Reading a series of minibinder variants against a DUF6985 protein

The target is a bacterial DUF6985 domain-containing protein.

Target sequence: MKKDELFGEIVYEDLWIGTTEITMFGKNPKILLNIYGEENEEITPNQRDAFSQFKANITNIVKESEDEIFKYYLENFEDYRAMQSDSEEVEKIAPKISSIEELGKLVTPTCLLIRYDFDDGIRRVGILCDCTWEREHGLGISIEDEKVLEVGLQDIVL

Starting binder sequence: SRRKNMVKAAKYLWQLLKLLPSLTEEDAEKAEETAEELKKVISGDSPDAQKVIKKAEEKIKEFQ

Co-folded model of the target and the binder:
Amino acid sequence: MKKDELFGEIVYEDLWIGTTEITMFGKNPKILLNIYGEENEEITPNQRDAFSQFKANITNIVKESEDEIFKYYLENFEDYRAMQSDSEEVEKIAPKISSIEELGKLVTPTCLLIRYDFDDGIRRVGILCDCTWEREHGLGISIEDEKVLEVGLQDIVL
Amino acid sequence: SRRKNMVKAAKYLWQLLKLLPSLTEEDAEKAEETAEELKKVISGDSPDAQKVIKKAEEKIKEFQ
């Protein structure tokens, strides 16, 4: 375990692990912070900038994320409903919704991920979430240079 | 444990990519094949993620 001026207390286990907070869907949970890297190498300036810029722009990024998740859900929820044979269960996991507030009951952010530095100057961040309609693969939000690039399964940001 | 496999696969993929410029043509080709297998682990498309991860770990050690 070490203390980092920017990240606070972090411990290495396959990657750097700490905690952070995010305000999303009107909630402010504490979530995991994951930073890809090697125990014997420094977290790079690009990765530090990715975190700092994310935090500095968090209101805009989160709003865009919420809107993009909503769009993603509306595009896909019928398919998820079709997979479910129990009519009572389908209304719990993949209801028809019309608002971000309703979406927030289905999605729980769990991790902010600072991706590897590929030496191309791009700041790469992911938000990992649990969601009711896809419990095995979850939900991932890919963010590059403080803009939402894609919403999908969690693997899109790893 | 699927997430743990994905994290390890991403780590080894990154390590292989950093090694590529220093490898011979033959070793670079092997590293690229391993990298493609690791991408399948990351996307959840690998039927045997643990074997791919273990193979990648051994290849990386061998190249160093």
């Amino acid at each position: 375990m070490k203390k980092d001026e920017l990240f606070g207390e972090i411990v290495y286990e396959d990657l750097w692990i700490g905690t952070t907070e995010i305000t999303m869907f009107g909630k402010n949970p504490k979530i995991l912070l994951n930073i890809y890297g090697e125990e014997n190498e420094e977290i790079t300036p690009n990765q530090r900038d990715a975190f700092s810029q994310f935090k500095a722009n968090i209101t805009n990024i989160v709003k865009e994320s919420e809107d993009e998740i909503f769009k993603y859900y509306l595009e896909n929820f019928e398919d998820y409903r079709a997979m479910q044979s129990d009519s009572e269960e389908v209304e719990k996991i993949a209801p028809k919704i019309s608002s971000i507030e309703e979406l927030g009951k289905l999605v729980t952010p769990t991790c902010l991920l600072i991706r590897y530095d590929f030496d191309d100057g791009i700041r790469r961040v992911g938000i990992l979430c649990d969601c009711t309609w896809e419990r095995e693969h979850g939900l991932g939000i890919s963010i590059e240079d403080e803009k939402v690039l894609e919403v999908g399964l969690q693997d899109i940001v790893l | 444990s699927r997430r743990k496999n994905m994290v390890k696969a991403a780590k080894y993929l990154w390590q292989l990519l950093k090694l590529l410029p220093s490898l011979t043509e033959e070793d670079a080709e092997k590293a690229e094949e391993t990298a493609e297998e690791l991408k399948k682990v990351i996307s959840g498309d690998s039927p045997d993620a643990q074997k791919v991860i273990k193979k990648a770990e051994e290849k990386i050690k061998e190249f160093q």

Every structure and binding outcome here is a prediction from computed models of target and binder together, not a measurement.

1. What happens when M6S puts a small polar side chain in the binder's first helix? The starting design, our first parent, has no reliable placement on the target, so M6 has no assignable partners. Prediction: Affinity is expected to stay about the same. The variant's placement is just as uncertain, which leaves the role of methionine open, and the parent is kept.

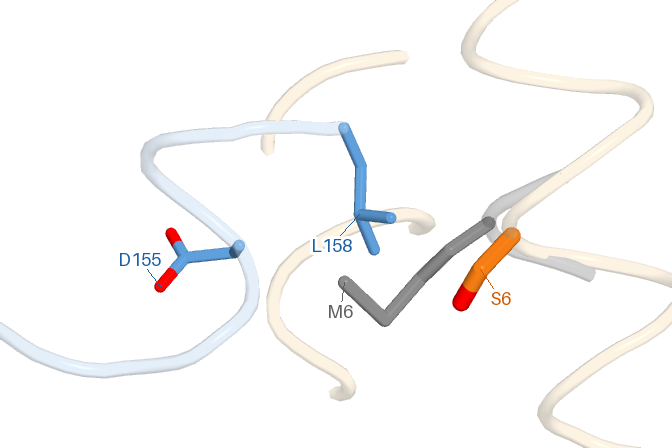
Binder replacement M6S with target D155 and L158, showing the old side chain in gray, the new one in orange and target residues in blue. Throughout, dashed lines are the polar contacts of just the one model drawn; a bond that most other predictions lack is treated as absent in the text.

2. Does rearranging charge along the first helix with R3E and Q15K matter? Neither original residue has contacts that can be trusted. Prediction: The modelled interaction is essentially unchanged, and the parent stays. One charge is reversed and another added, yet the binder still finds no definite position.

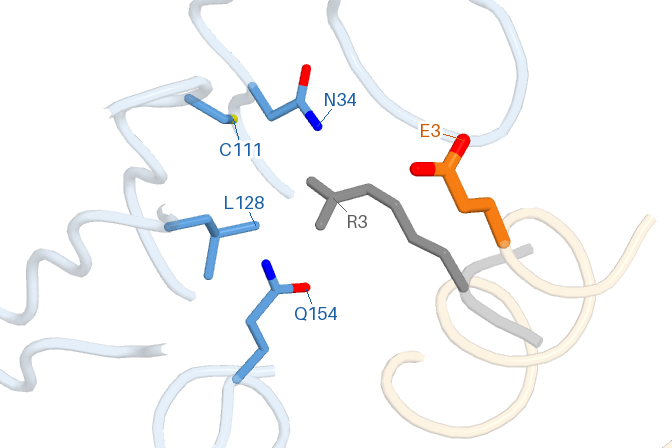
Binder replacement R3E with target N34, C111, L128 and Q154.

3. What if L17S and K18S exchange a hydrophobic and a charged residue of the first helix for serines? Their partners in the parent are likewise unknown. Prediction: There is no appreciable predicted gain or loss. The complex remains too uncertain to interpret, and neither serine is carried forward.

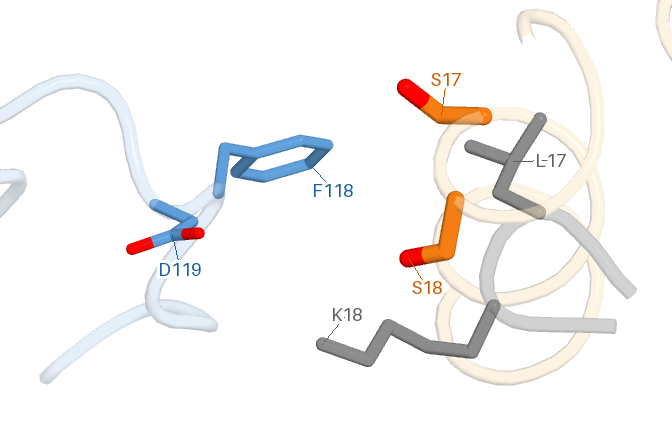
Binder replacements L17S and K18S with target F118 and D119.

4. How does Q15D, an acid in place of a neutral amide, affect the same helix? Binder Q15 cannot be assigned a contact in this parent. Prediction: The modelled interaction gets weaker, so the parent stands. No dependable geometry explains this, although an added negative charge may be unwelcome on a target rich in acidic residues.

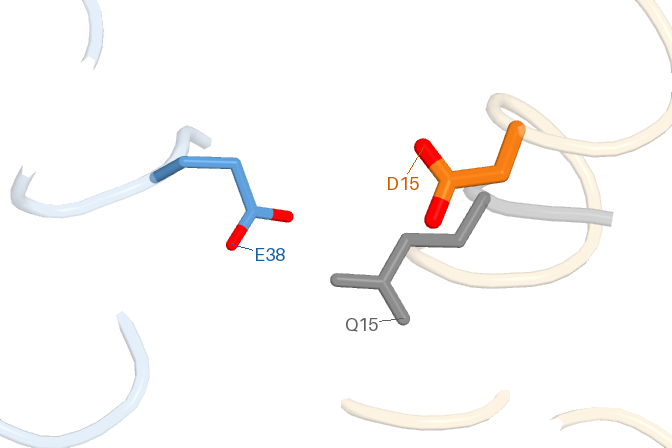
Binder replacement Q15D with target E38.

5. What does L17F do by trading a branched hydrophobic side chain for an aromatic one? Like the rest of the first helix, L17 has no established partner. Prediction: The variant is predicted to bind more tightly and becomes the parent. The binder now takes a defined position, with F17 against target F118. Contact between the two rings plausibly helps to settle the helix.

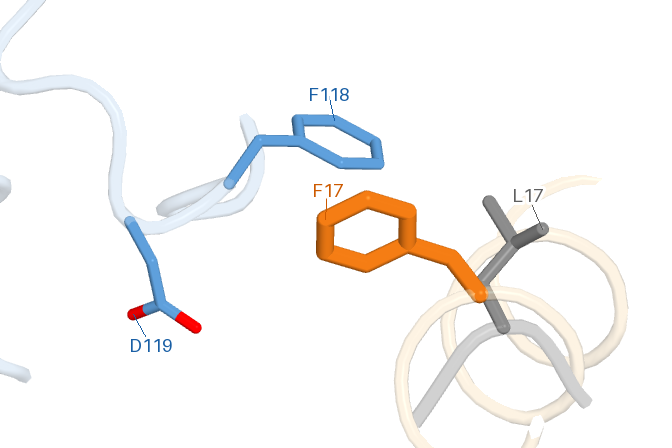
Binder replacement L17F with target F118 and D119.

6. Does the kind of positive charge matter in K11R? From the first helix, K11 hydrogen-bonds to target Y12 and the backbone of D14 and G37, rests against D14 and Y116, and forms a salt bridge with E38. Prediction: Computed affinity holds about level, and lysine stays. Arginine adds a salt bridge to target D14 and packing with Y36, but the G37 bond goes, as does the contact of binder W14 with target E38. These changes may offset each other.

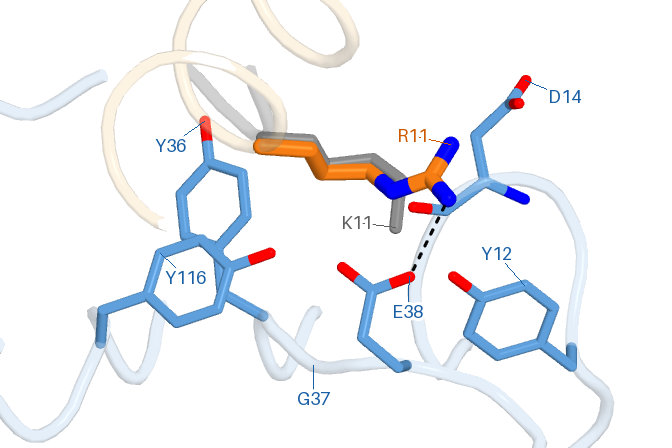
Binder replacement K11R with target Y12, D14, Y36, G37, E38 and Y116.

7. What follows from combining V7T and F17V in the first helix? In the parent, V7 lies against target L15 and Y36, while F17 meets target F118. Prediction: The modelled interface deteriorates, and the pair is set aside. The binder can no longer be placed reliably. A hydroxyl in a hydrophobic contact and a shorter reach toward target F118 could each be costly, but their effects cannot be separated here.

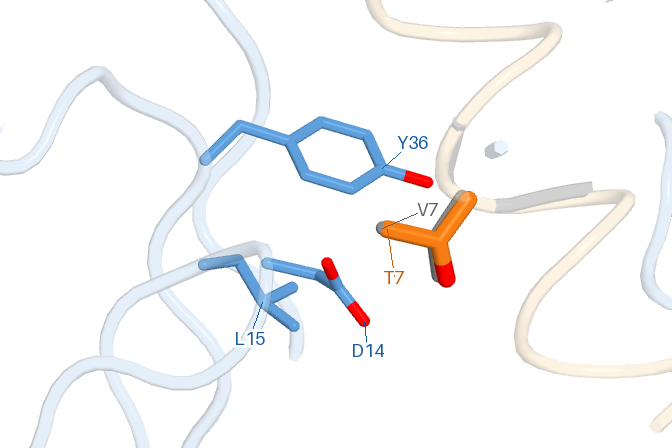
Binder replacement V7T with target D14, L15 and Y36.

8. How do K8R and F17I fare, one preserving charge and the other hydrophobicity? On the first helix, K8 only grazes target D14, and F17 sits against target F118. Prediction: This is a predicted loss, leaving the parent in place. Binder R8 packs against target D14, but I17 hardly reaches target F118, and binder K11 loses its bond to the target G37 backbone. Poorer cover of F118 is a likely contributor, though it is not isolated.

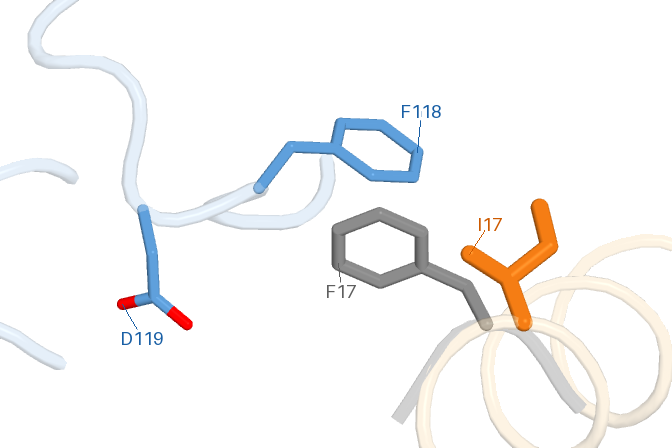
Binder replacement F17I with target F118 and D119.

9. What about F17E alone, which puts a carboxylate where the binder's ring meets target F118? Prediction: The variant is predicted to bind more weakly and is dropped. Glutamate still contacts F118. Binder K11 gains packing with target E38 but loses hydrogen bonds to Y12 and the D14 backbone, and binder R3 loses its bond to target N34. An acid probably suits this spot poorly, with an aromatic partner and target D119 nearby.

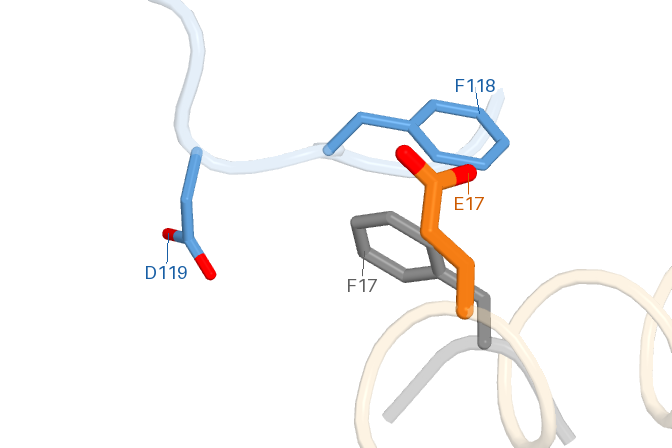
Binder replacement F17E with target F118 and D119.

10. What happens when V7M lengthens one first-helix side chain and K11S shortens another? Binder V7 touches target L15 and Y36, while K11 engages target Y12, D14, G37, E38 and Y116. Prediction: Predicted affinity decreases, and the parent is retained. M7 touches only target L15, and S11 offers just a hydrogen bond to target E38. Serine seems too short to reproduce lysine's network, although the lost Y36 contact may also count.

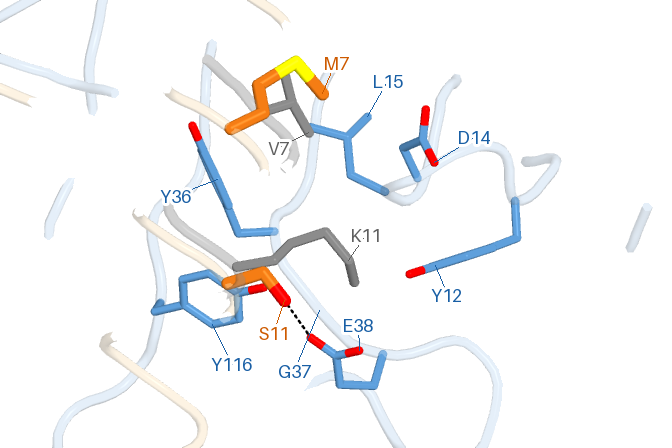
Binder replacements V7M and K11S with target Y12, D14, L15, Y36, G37, E38 and Y116.

11. How does this acidic target respond to K4R and W14K in the first helix? Binder K4 forms a salt bridge with target D14. Binder W14 lies against target E38, Y116 and F118 and hydrogen-bonds to the D117 backbone. Prediction: The modelled interaction gets much weaker, and neither replacement is kept. No trustworthy arrangement of the complex remains. Removing the broad ring is the more drastic change and the likelier cause, but K4R is not tested separately.

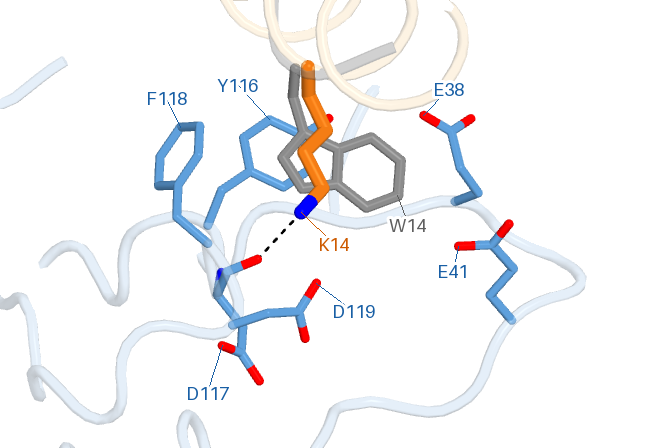
Binder replacement W14K with target E38, E41, Y116, D117, F118 and D119.

12. What does W14Y do, with a smaller ring bearing a hydroxyl? The parent's tryptophan contacts target E38, Y116 and F118 and bonds to the backbone of D117. Prediction: Predicted affinity increases greatly, making this variant the parent. Y14 keeps the packing with target Y116 and F118 but gives up the E38 and D117 contacts, and binder K11 loses its bond to target G37. The contacts do not explain the gain; perhaps the smaller ring fits more easily.

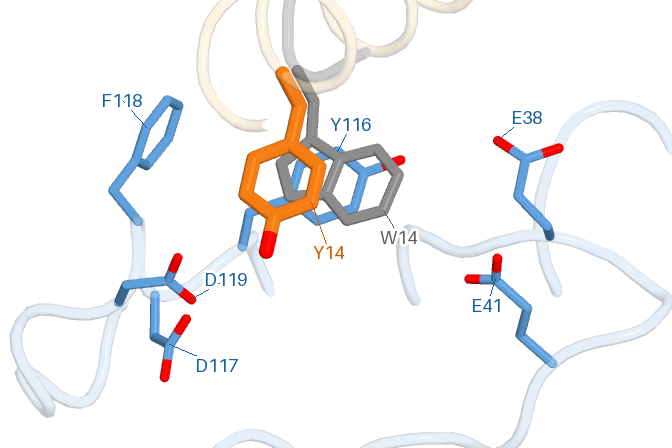
Binder replacement W14Y with target E38, E41, Y116, D117, F118 and D119.

13. What is the effect of R3Q, which removes a charge but keeps hydrogen-bonding groups? Near the start of the first helix, R3 hydrogen-bonds to target N34. Prediction: The modelled interface deteriorates, so arginine stays. Q3 only brushes N34, suggesting that reach matters once the binder is seated. The earlier variant containing R3E showed little change, but its parent had no defined contact to lose.

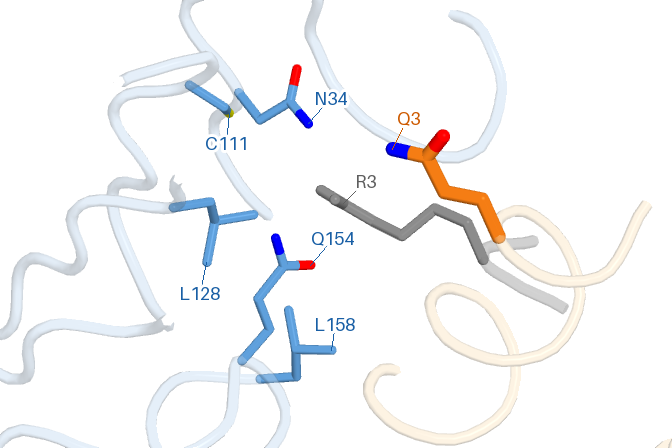
Binder replacement R3Q with target N34, C111, L128, Q154 and L158.

14. And what of R2A, one position earlier? Binder R2 hydrogen-bonds to target H137 and to the backbone of E136. Prediction: A large predicted loss follows, and the parent is kept. The binder's position becomes uncertain. Alanine's methyl group can make neither bond, so this single replacement suggests that arginine anchors the end of the helix to that target loop.

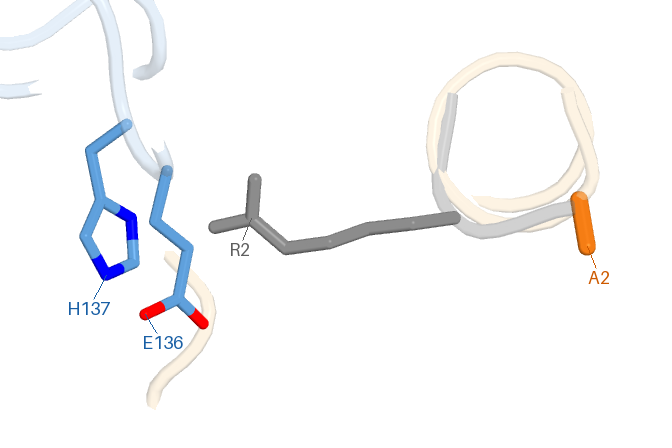
Binder replacement R2A, with the variant laid onto the parent's pose, beside target E136 and H137.

15. How does a smaller, more polar ring perform in F17H? In the present parent, binder F17 rests against target F118 and D119. Prediction: The variant is predicted to bind more weakly and is not retained. H17 keeps the F118 contact but not the one with D119, while binder K11 regains its bond to the target G37 backbone. In this arrangement, phenylalanine's larger nonpolar face probably makes the better partner for F118.

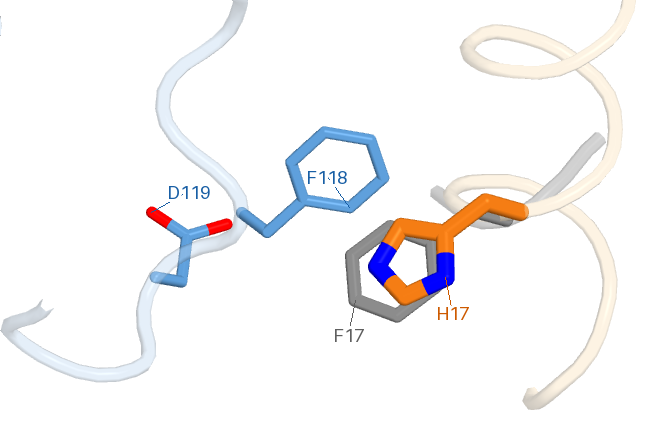
Binder replacement F17H with target F118 and D119.

16. What results from pairing K11M with Y14S in the first helix? Binder K11 hydrogen-bonds to target Y12 and the D14 backbone, touches D14 and Y36, and pairs its charge with E38. Binder Y14 meets target Y116 and F118. Prediction: Predicted affinity decreases sharply, and the parent stands. The variant has no dependable placement. Methionine lacks lysine's charged tip and serine lacks a ring, so either or both may be responsible.

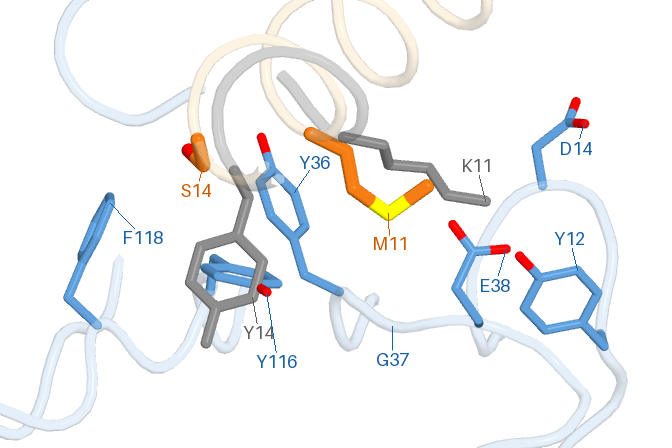
Binder replacements K11M and Y14S with target Y12, D14, Y36, G37, E38, Y116 and F118.

17. What happens when F17G removes a ring from the first helix and I42Y adds one in a binder loop? F17 contacts target F118 and D119, and I42 lies against target D155. Prediction: The modelled interface improves, and both replacements are kept. The binder shifts, with Y42 hydrogen-bonding to the target D155 backbone and packing against L158, while G17 just skims target Y116. Binder A9 gains contact with target L158, and binder L13 with target F118. Binder K11 trades its hydrogen bonds to target Y12 and D14 for a D14 salt bridge, and binder M6 leaves target L158. The new contacts may compensate for the missing phenylalanine, but neither replacement can be credited alone.

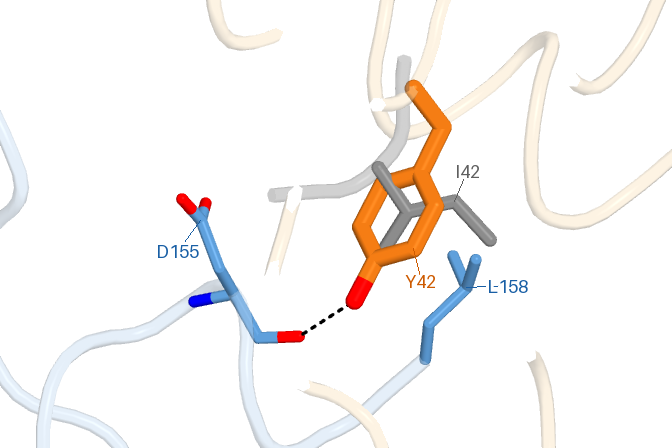
Binder replacement I42Y with target D155 and L158.

The best design of the series carries W14Y, L17G and I42Y relative to the start. It is predicted to bind much more tightly than the starting design, and its interface is modelled with confidence.

Final binder sequence: SRRKNMVKAAKYLYQLGKLLPSLTEEDAEKAEETAEELKKVYSGDSPDAQKVIKKAEEKIKEFQ

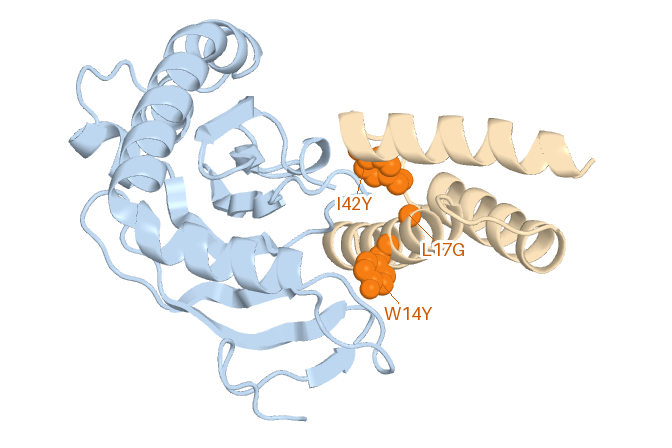
The whole final complex, with the target in pale blue, the binder in pale orange and side chains that differ from the start as orange spheres.

In this model the binder's first helix carries much of the interface, supported by loop residues and the third helix. Binder Y42, S46 and A49 gather around target L158, binder V52 joins L13 against target F118, and binder D48 forms salt bridges with target R115 and R124, though it also lies near the like charge of target E144. Of these positions only 42 is varied, so the importance of the others rests on the structure alone.

The predictions favor long, positively charged hydrogen-bond donors at the start of the first helix: binder R2 for target E136 and H137, and binder R3 for target N34. At binder position 11, lysine and arginine serve about equally near target D14 and E38. At position 14, tyrosine is strongly preferred to tryptophan, and in the final model it lies against target Y36, G37, E38 and Y116 and hydrogen-bonds to E41. Valine at position 7 appears to suit target L15, although its alternatives occur only in paired replacements.

The predictions also favor hydrophobic cover for target F118. With isoleucine at binder position 42, phenylalanine is the best residue tried at 17. With G17 and Y42 together, the binder shifts and L13 and V52 provide that cover, so glycine should not be assumed helpful by itself.

The replacements to avoid, on these predictions, are those that shorten binder R2 or R3, put aspartate at 15, or exchange F17 alone for glutamate or histidine. Removing the charge at 11 or the ring at 14 also looks unfavorable, with the caution that this evidence comes from variants carrying more than one change.